Side-chain changes in a nanobody modelled against a BolA family regulator

A binder for this site on a BolA family transcriptional regulator from Pseudomonadota must cover small nonpolar side chains while accommodating the amides, charges and exposed backbone beside them. The surface is mostly helical, with contributions from loops, and any polar group buried there needs a partner to replace the water it loses. All structures and outcomes here reflect a computer model's reading of the interface, and none comes from an experiment.

Target sequence: MMDQDVIKNAIIAAVPDAEVTILDPMNDGVHLQCVVIAPSLEQYSRVERQKLVNNSIKQYFDSGELHALGIKIKTK

Starting nanobody (VHH): QVQLVEYGGGSVQAGGYLRLSCVASGSTSSIDPMGWYRQAPGKERELVASILGNRYTYYADSVKGRFTISRDNAKNTVYLQMNSLKPEDTAVYYCAARDLSYGALEYWGQGTQVTVSS

Numbering is sequential along each chain and follows no antibody scheme. Mutations always refer to the binder, and each candidate is compared with the parent sequence, the best design so far. Initially, the binder's CDR1 loop meets target A14 and Y44, CDR2 covers the region around target P16, and CDR3 lies along the target helix bearing K51, L52 and N55.

Provided D32Y+Y58W+Y102D is present, the binder's predicted hold on the target loosens greatly. In the parent, binder D32 hydrogen-bonds to target Y44, Y58 rests on target I12, A13 and P16, and Y102 grazes target K51. The candidate has no reliable pose, so its contacts are unknown. Larger rings at 32 and 58 may crowd the surface, and the parent stays.

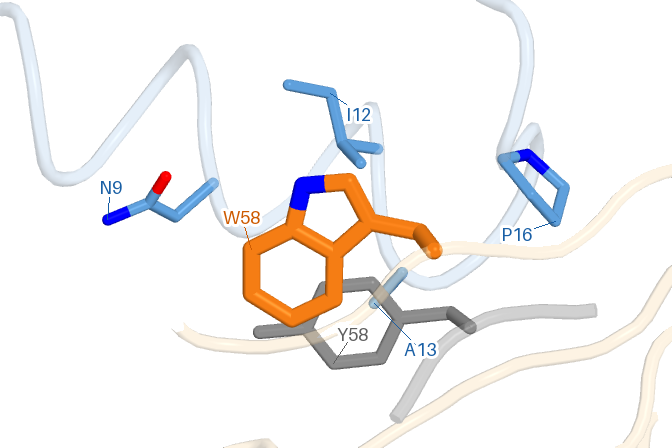
Y58W beside target N9, I12, A13 and P16, with the old side chain gray, the new one orange and target residues blue. Dashes in these pictures mark polar contacts in a single prediction; some don't hold up in repeat predictions, and the text doesn't count them.

If D32P+T57L+Y58Q+L100M is made, the binder is expected to bind far worse, and the set is dropped. Proline cannot reproduce the side-chain hydrogen bond to target Y44, and glutamine offers target I12 and P16 a polar group in place of a ring. Methionine replaces a CDR3 leucine seated against target Y44, E48 and L52. No credible complex forms to separate these effects.

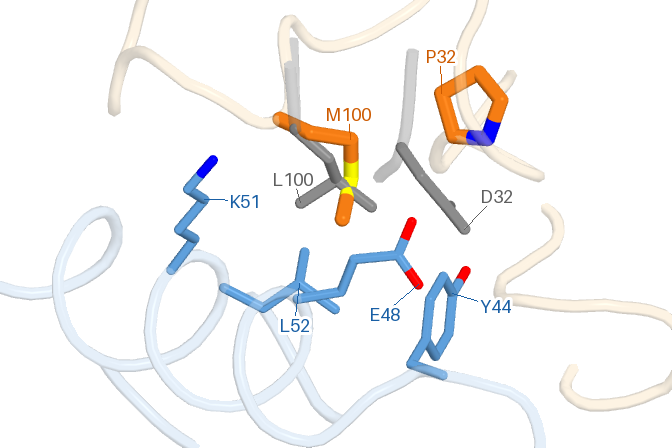
L100M and D32P with target Y44, E48, K51 and L52.

Relative to the parent sequence, D32V+D99L+S101W+G103Y sharply weakens the predicted association, leaving no dependable pose. Valine removes the polar partner of target Y44. Binder S101 and G103 hydrogen-bond through their backbones to target K51 and N55, respectively, and bulky rings could disturb that arrangement. The starting sequence remains the parent.

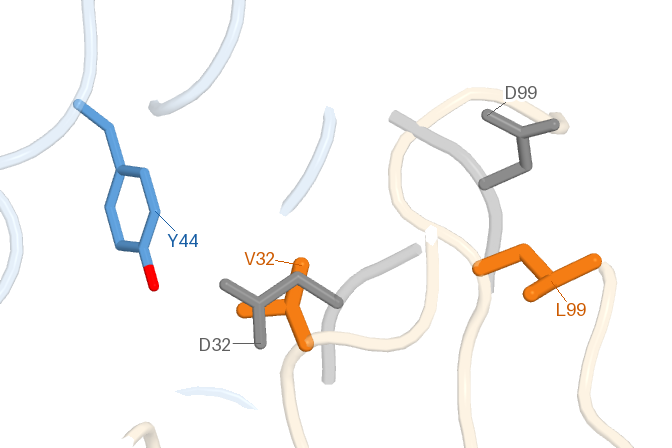
D32V and D99L near target Y44.

Against the target, the R98Q+Y102R+L105G+E106P form is predicted to perform better than the parent sequence, and it is carried forward. Binder R98 hydrogen-bonds to the backbone of target N55, whereas Q98 bonds to both N55 and the backbone of target L52. A shorter, neutral amide that both donates and accepts plausibly suits this spot. Binder R102 makes no lasting contact, while G105 and P106 now brush target N55.

Elsewhere, binder P33 gains packing with target L52, and binder L47 and S50 engage target I12, although some packing on target V15, D17 and Y44 is lost. No single mutation can be credited.

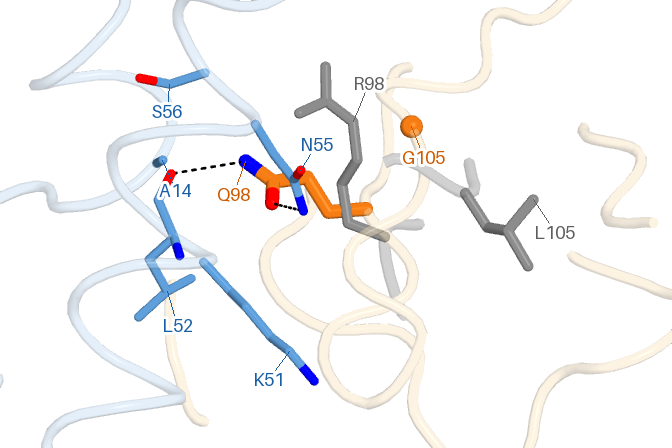
R98Q and L105G with target A14, K51, L52, N55 and S56.

With Y56L+T57P+G103P+A104E present, the modelled hold loosens, and the parent is kept. Binder L56 still covers target P16 but exchanges S40 for D17. Proline at 103, which has no backbone NH, loses the glycine's hydrogen bond to target N55, and E104 finds no steady partner. Binder P33 and L47 also lose packing, which gains on target A13, V15 and Y44 apparently fail to offset.

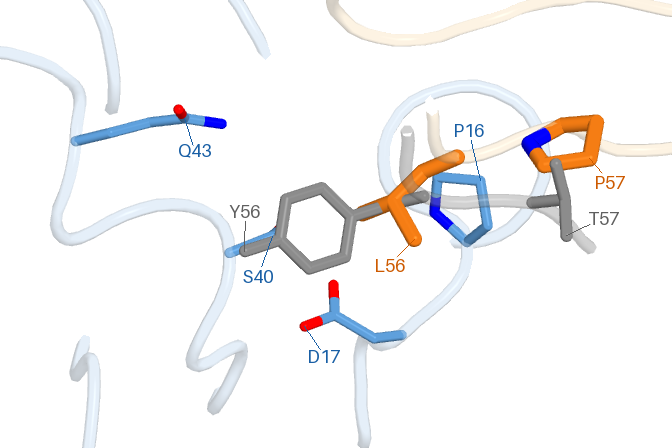
Y56L and T57P with target P16, D17, S40 and Q43.

If I51L+Y56R+G103D is introduced, predicted binding is much worse, and the binder moves to a different pose. Binder R56 leaves the tyrosine's place on target P16 and S40, instead packing against target F61 and H67 and bonding to the F61 backbone. Binder D103 has no bond to target N55 and only skims Q33 and K72. The new charges may suit the original site poorly, and neither they nor I51L are retained.

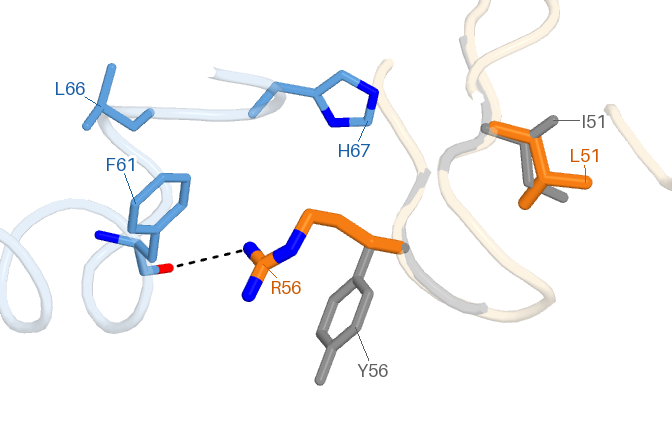
Y56R and I51L with target F61, L66 and H67, the parent superimposed on the candidate.

Compared with the parent sequence, R55N+Y56I+D99S greatly weakens the computed association, and the parent stands. Binder R55 only grazes target Q43 and D99 has no steady contact, so the clearest change is the loss of the flat Y56 ring from target P16 and S40. Branched isoleucine may fit there less well, but the candidate gives no trustworthy pose to check.

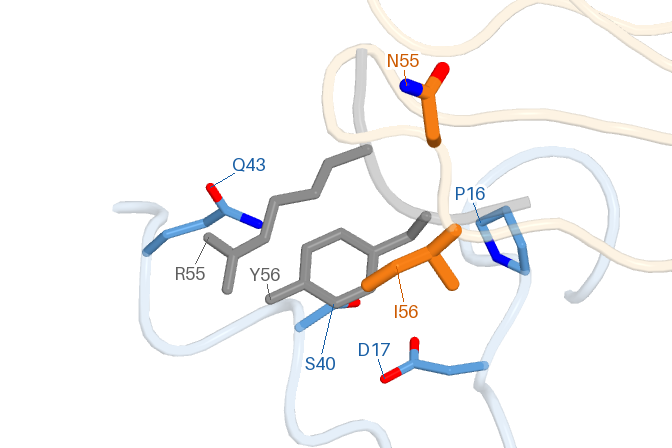
Y56I and R55N with target P16, D17, S40 and Q43.

The Y58P+L100M+P106S form is expected to perform far below the parent and is set aside without a settled pose. Proline removes the ring covering target I12 and P16 and may distort the binder's strand. Methionine keeps position 100 nonpolar, but is more flexible than leucine and may fill the space by target Y44 and L52 less snugly.

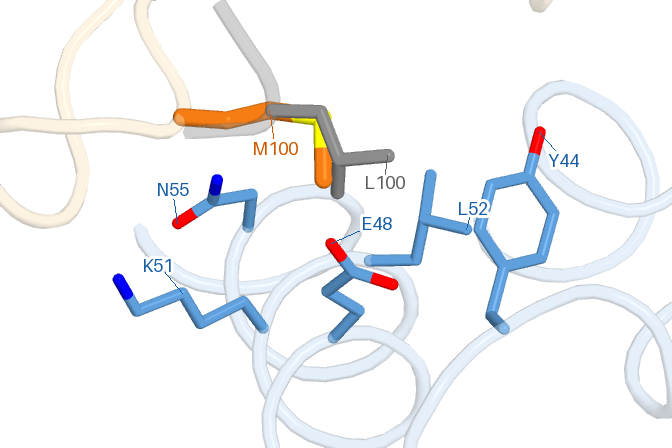
L100M with target Y44, E48, K51, L52 and N55.

Provided R55H+T57Y+Y58I+G105Y is present, the predicted grip slackens severely, and the parent is unchanged. Binder R55, T57 and G105, all in light contact with the target, acquire rings, while position 58 loses the ring lying on target I12 and P16. No convincing pose results, suggesting that aromatic bulk nearby does not replace an aromatic residue in place.

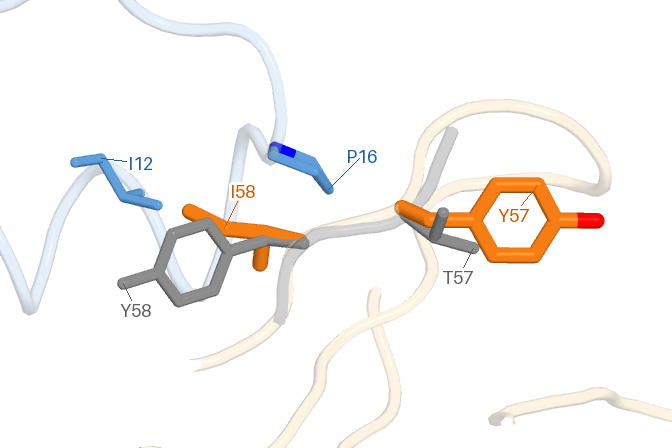
Y58I and T57Y with target I12 and P16, the candidate superimposed on the parent.

If S50D+L100R+G103L is made, the binder is predicted to bind far worse, and the set is discarded. The small hydroxyl of binder S50 bonds to the backbone of target I12 and A13, whereas aspartate cannot ordinarily donate to backbone carbonyls. The binder relocates, with D50 bonding to target H31 and H67 and L103 packing against target Q33 and K72. Binder R100 merely brushes target G70, abandoning the leucine's seat by target Y44 and L52.

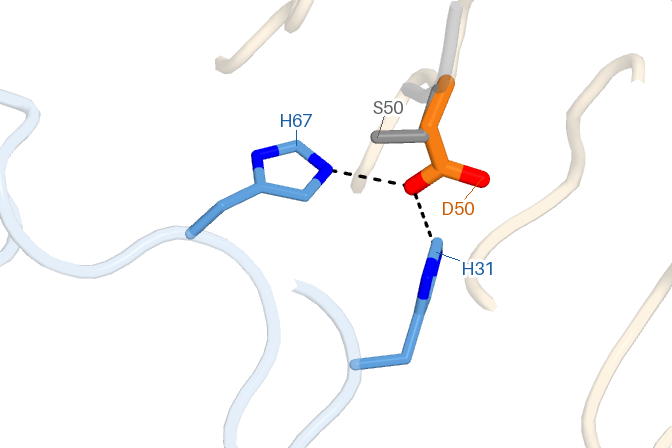
S50D with target H31 and H67, the parent superimposed on the candidate.

Relative to the parent, G53N+Y56Q+T57N+L100A substantially weakens the modelled association and is not kept. Amides replace the binder's G53 near target Y44 and its Y56 and T57 near target P16, while alanine is too short to match the reach of L100. Lost nonpolar coverage in both CDR2 and CDR3 could explain the absence of a reliable pose.

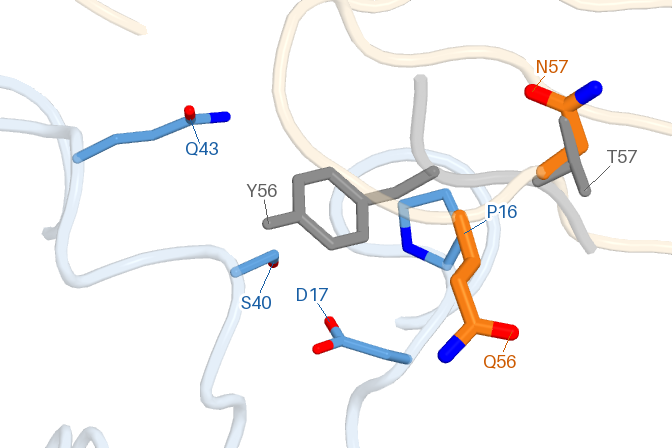
Y56Q and T57N with target P16, D17, S40 and Q43, the candidate superimposed on the parent.

Against the target, the L52G+Q98R+L100H+G105Y form is predicted to fare far worse than the parent, which stays. Binder L52 bridges target P16, Y44 and L52, and glycine would leave that space empty. Histidine makes position 100 more polar, arginine replaces the amide bonded to target L52 and N55, and tyrosine adds bulk beside N55. No pose is secure enough to apportion the loss.

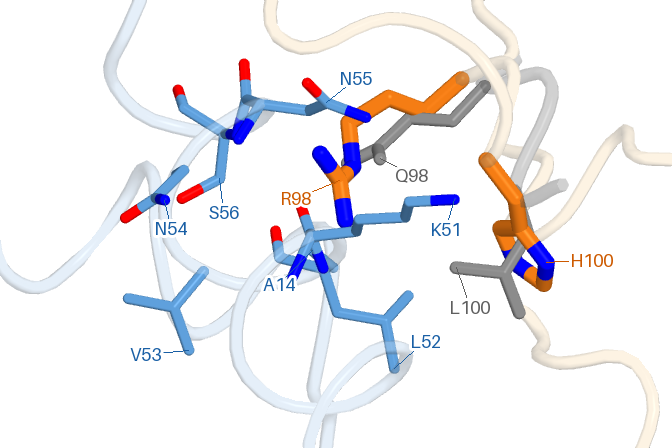
Q98R and L100H with target A14, K51, L52, N55 and S56, the candidate superimposed on the parent.

With L52I+Y58N+A104S+G105L present, the expected hold loosens greatly, and the parent is retained. Isoleucine branches closer to the backbone than leucine and may sit differently between target P16 and Y44. Asparagine removes the ring from target I12 and P16, while the other mutations enlarge residues that skim target N55. Without a dependable pose, their individual effects remain open.

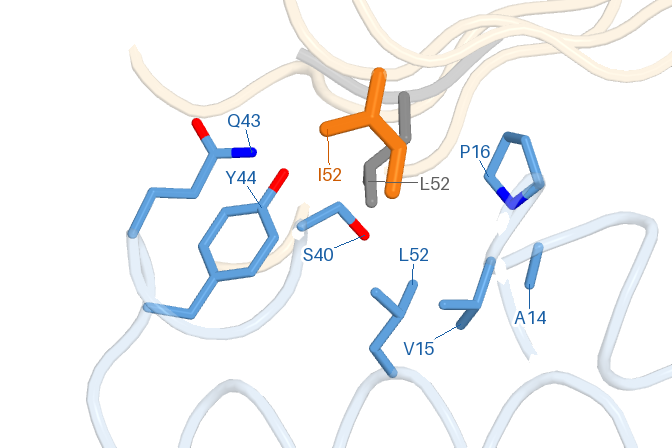
L52I with target A14, V15, P16, Y44 and L52.

If D32N+A104S+P106T is made, the binder is predicted to bind better, and this candidate becomes the parent. Binder N32 preserves the hydrogen bond to target Y44 without the charge. Positions 104 and 106 previously just touched target N55, but S104 now bonds to it through its own backbone, and T106 bonds to the N55 backbone. Replacing proline may let the loop settle around this residue, although binder G103 loses its bond there.

Packing also appears between binder Y37 and target A13, binder Q98 and target L52, and binder L100 and target K51. A104S occurs in the preceding candidate too, so it evidently cannot secure a gain whatever accompanies it.

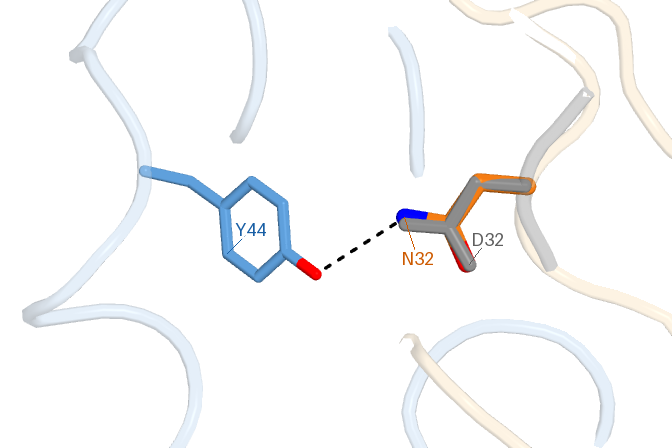
D32N beside target Y44.

Relative to this parent sequence, Y58N+Q98R+G105L+T106A strongly weakens the predicted association and is dropped. Binder Q98, G105 and T106 all hydrogen-bond to target N55, and all are replaced, while position 58 again loses its ring. Arginine at 98 is compatible with the starting pose, so the lack of a clear pose here probably involves the other mutations or their combination.

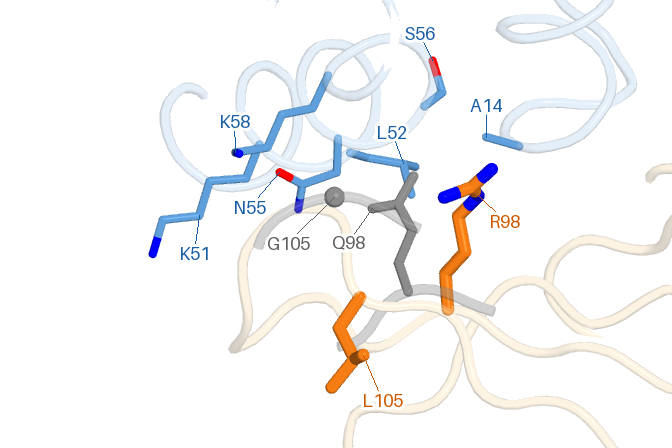
Q98R and G105L with target A14, K51, L52, N55, S56 and K58.

The L52I+Y56F+G105L form is expected to perform far worse than the parent, with no credible pose, and is not adopted. The CDR2 mutations are conservative, changing the branching of binder L52 and removing a hydroxyl from the ring on target P16 and S40. Leucine at 105 may disrupt the glycine's backbone bond to target N55. However, the starting design has leucine there, so any such penalty must depend on the surrounding sequence.

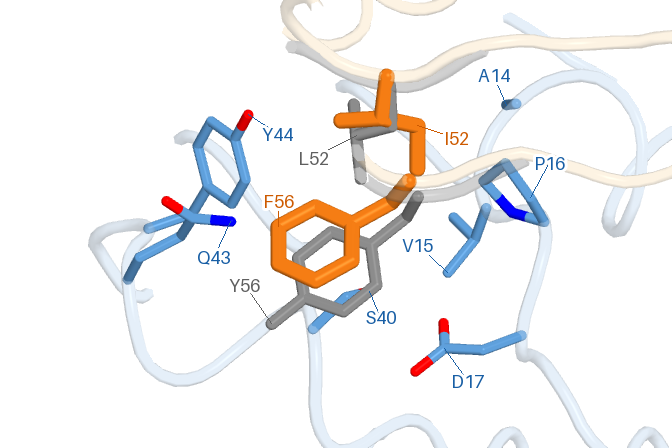
L52I and Y56F with target V15, P16, D17, S40 and Y44, the candidate superimposed on the parent.

The best design overall carries D32N+R98Q+Y102R+A104S+L105G+E106T relative to the start. It is predicted to bind far better than the starting nanobody, with a confidently modelled interface.

Final sequence: QVQLVEYGGGSVQAGGYLRLSCVASGSTSSINPMGWYRQAPGKERELVASILGNRYTYYADSVKGRFTISRDNAKNTVYLQMNSLKPEDTAVYYCAAQDLSRGSGTYWGQGTQVTVSS

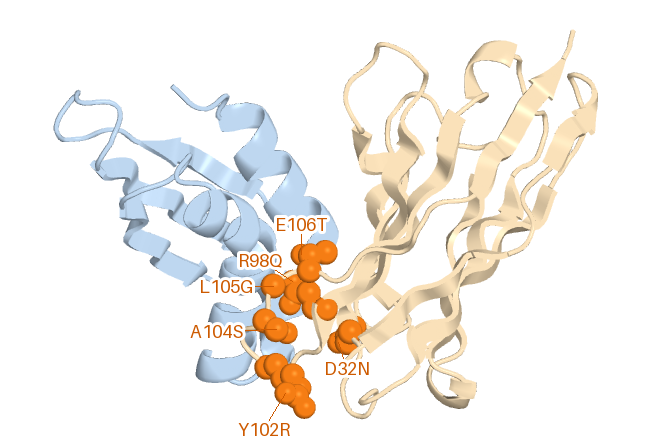
The whole final complex, with the target pale blue, the binder pale orange and side chains that differ from the start as orange spheres.

The predictions favor a binder that combines fitted nonpolar packing with neutral hydrogen bonding. Target I12, A13, A14 and P16 are covered by binder P33, framework Y37 and L47, and tyrosines at 56 and 58, with serine at 50 reaching the target backbone. Leucines at binder 52 and 100 lie against target Y44 and L52, and a small hydrogen-bonding residue at 32 pairs with Y44. Around target N55, the favored arrangement is glutamine at binder 98, backbone bonds from R102, S104 and G105, and threonine at 106, while the backbone of binder S101 engages target K51.

The predictions disfavor sets that replace the CDR2 tyrosines or the leucines at 52 and 100, even conservatively, introduce charge at 50, 56 or 100, replace G103, or restore bulk at 105. Because every candidate combines several mutations, these preferences describe a consistent pattern and do not establish the effect of any one residue.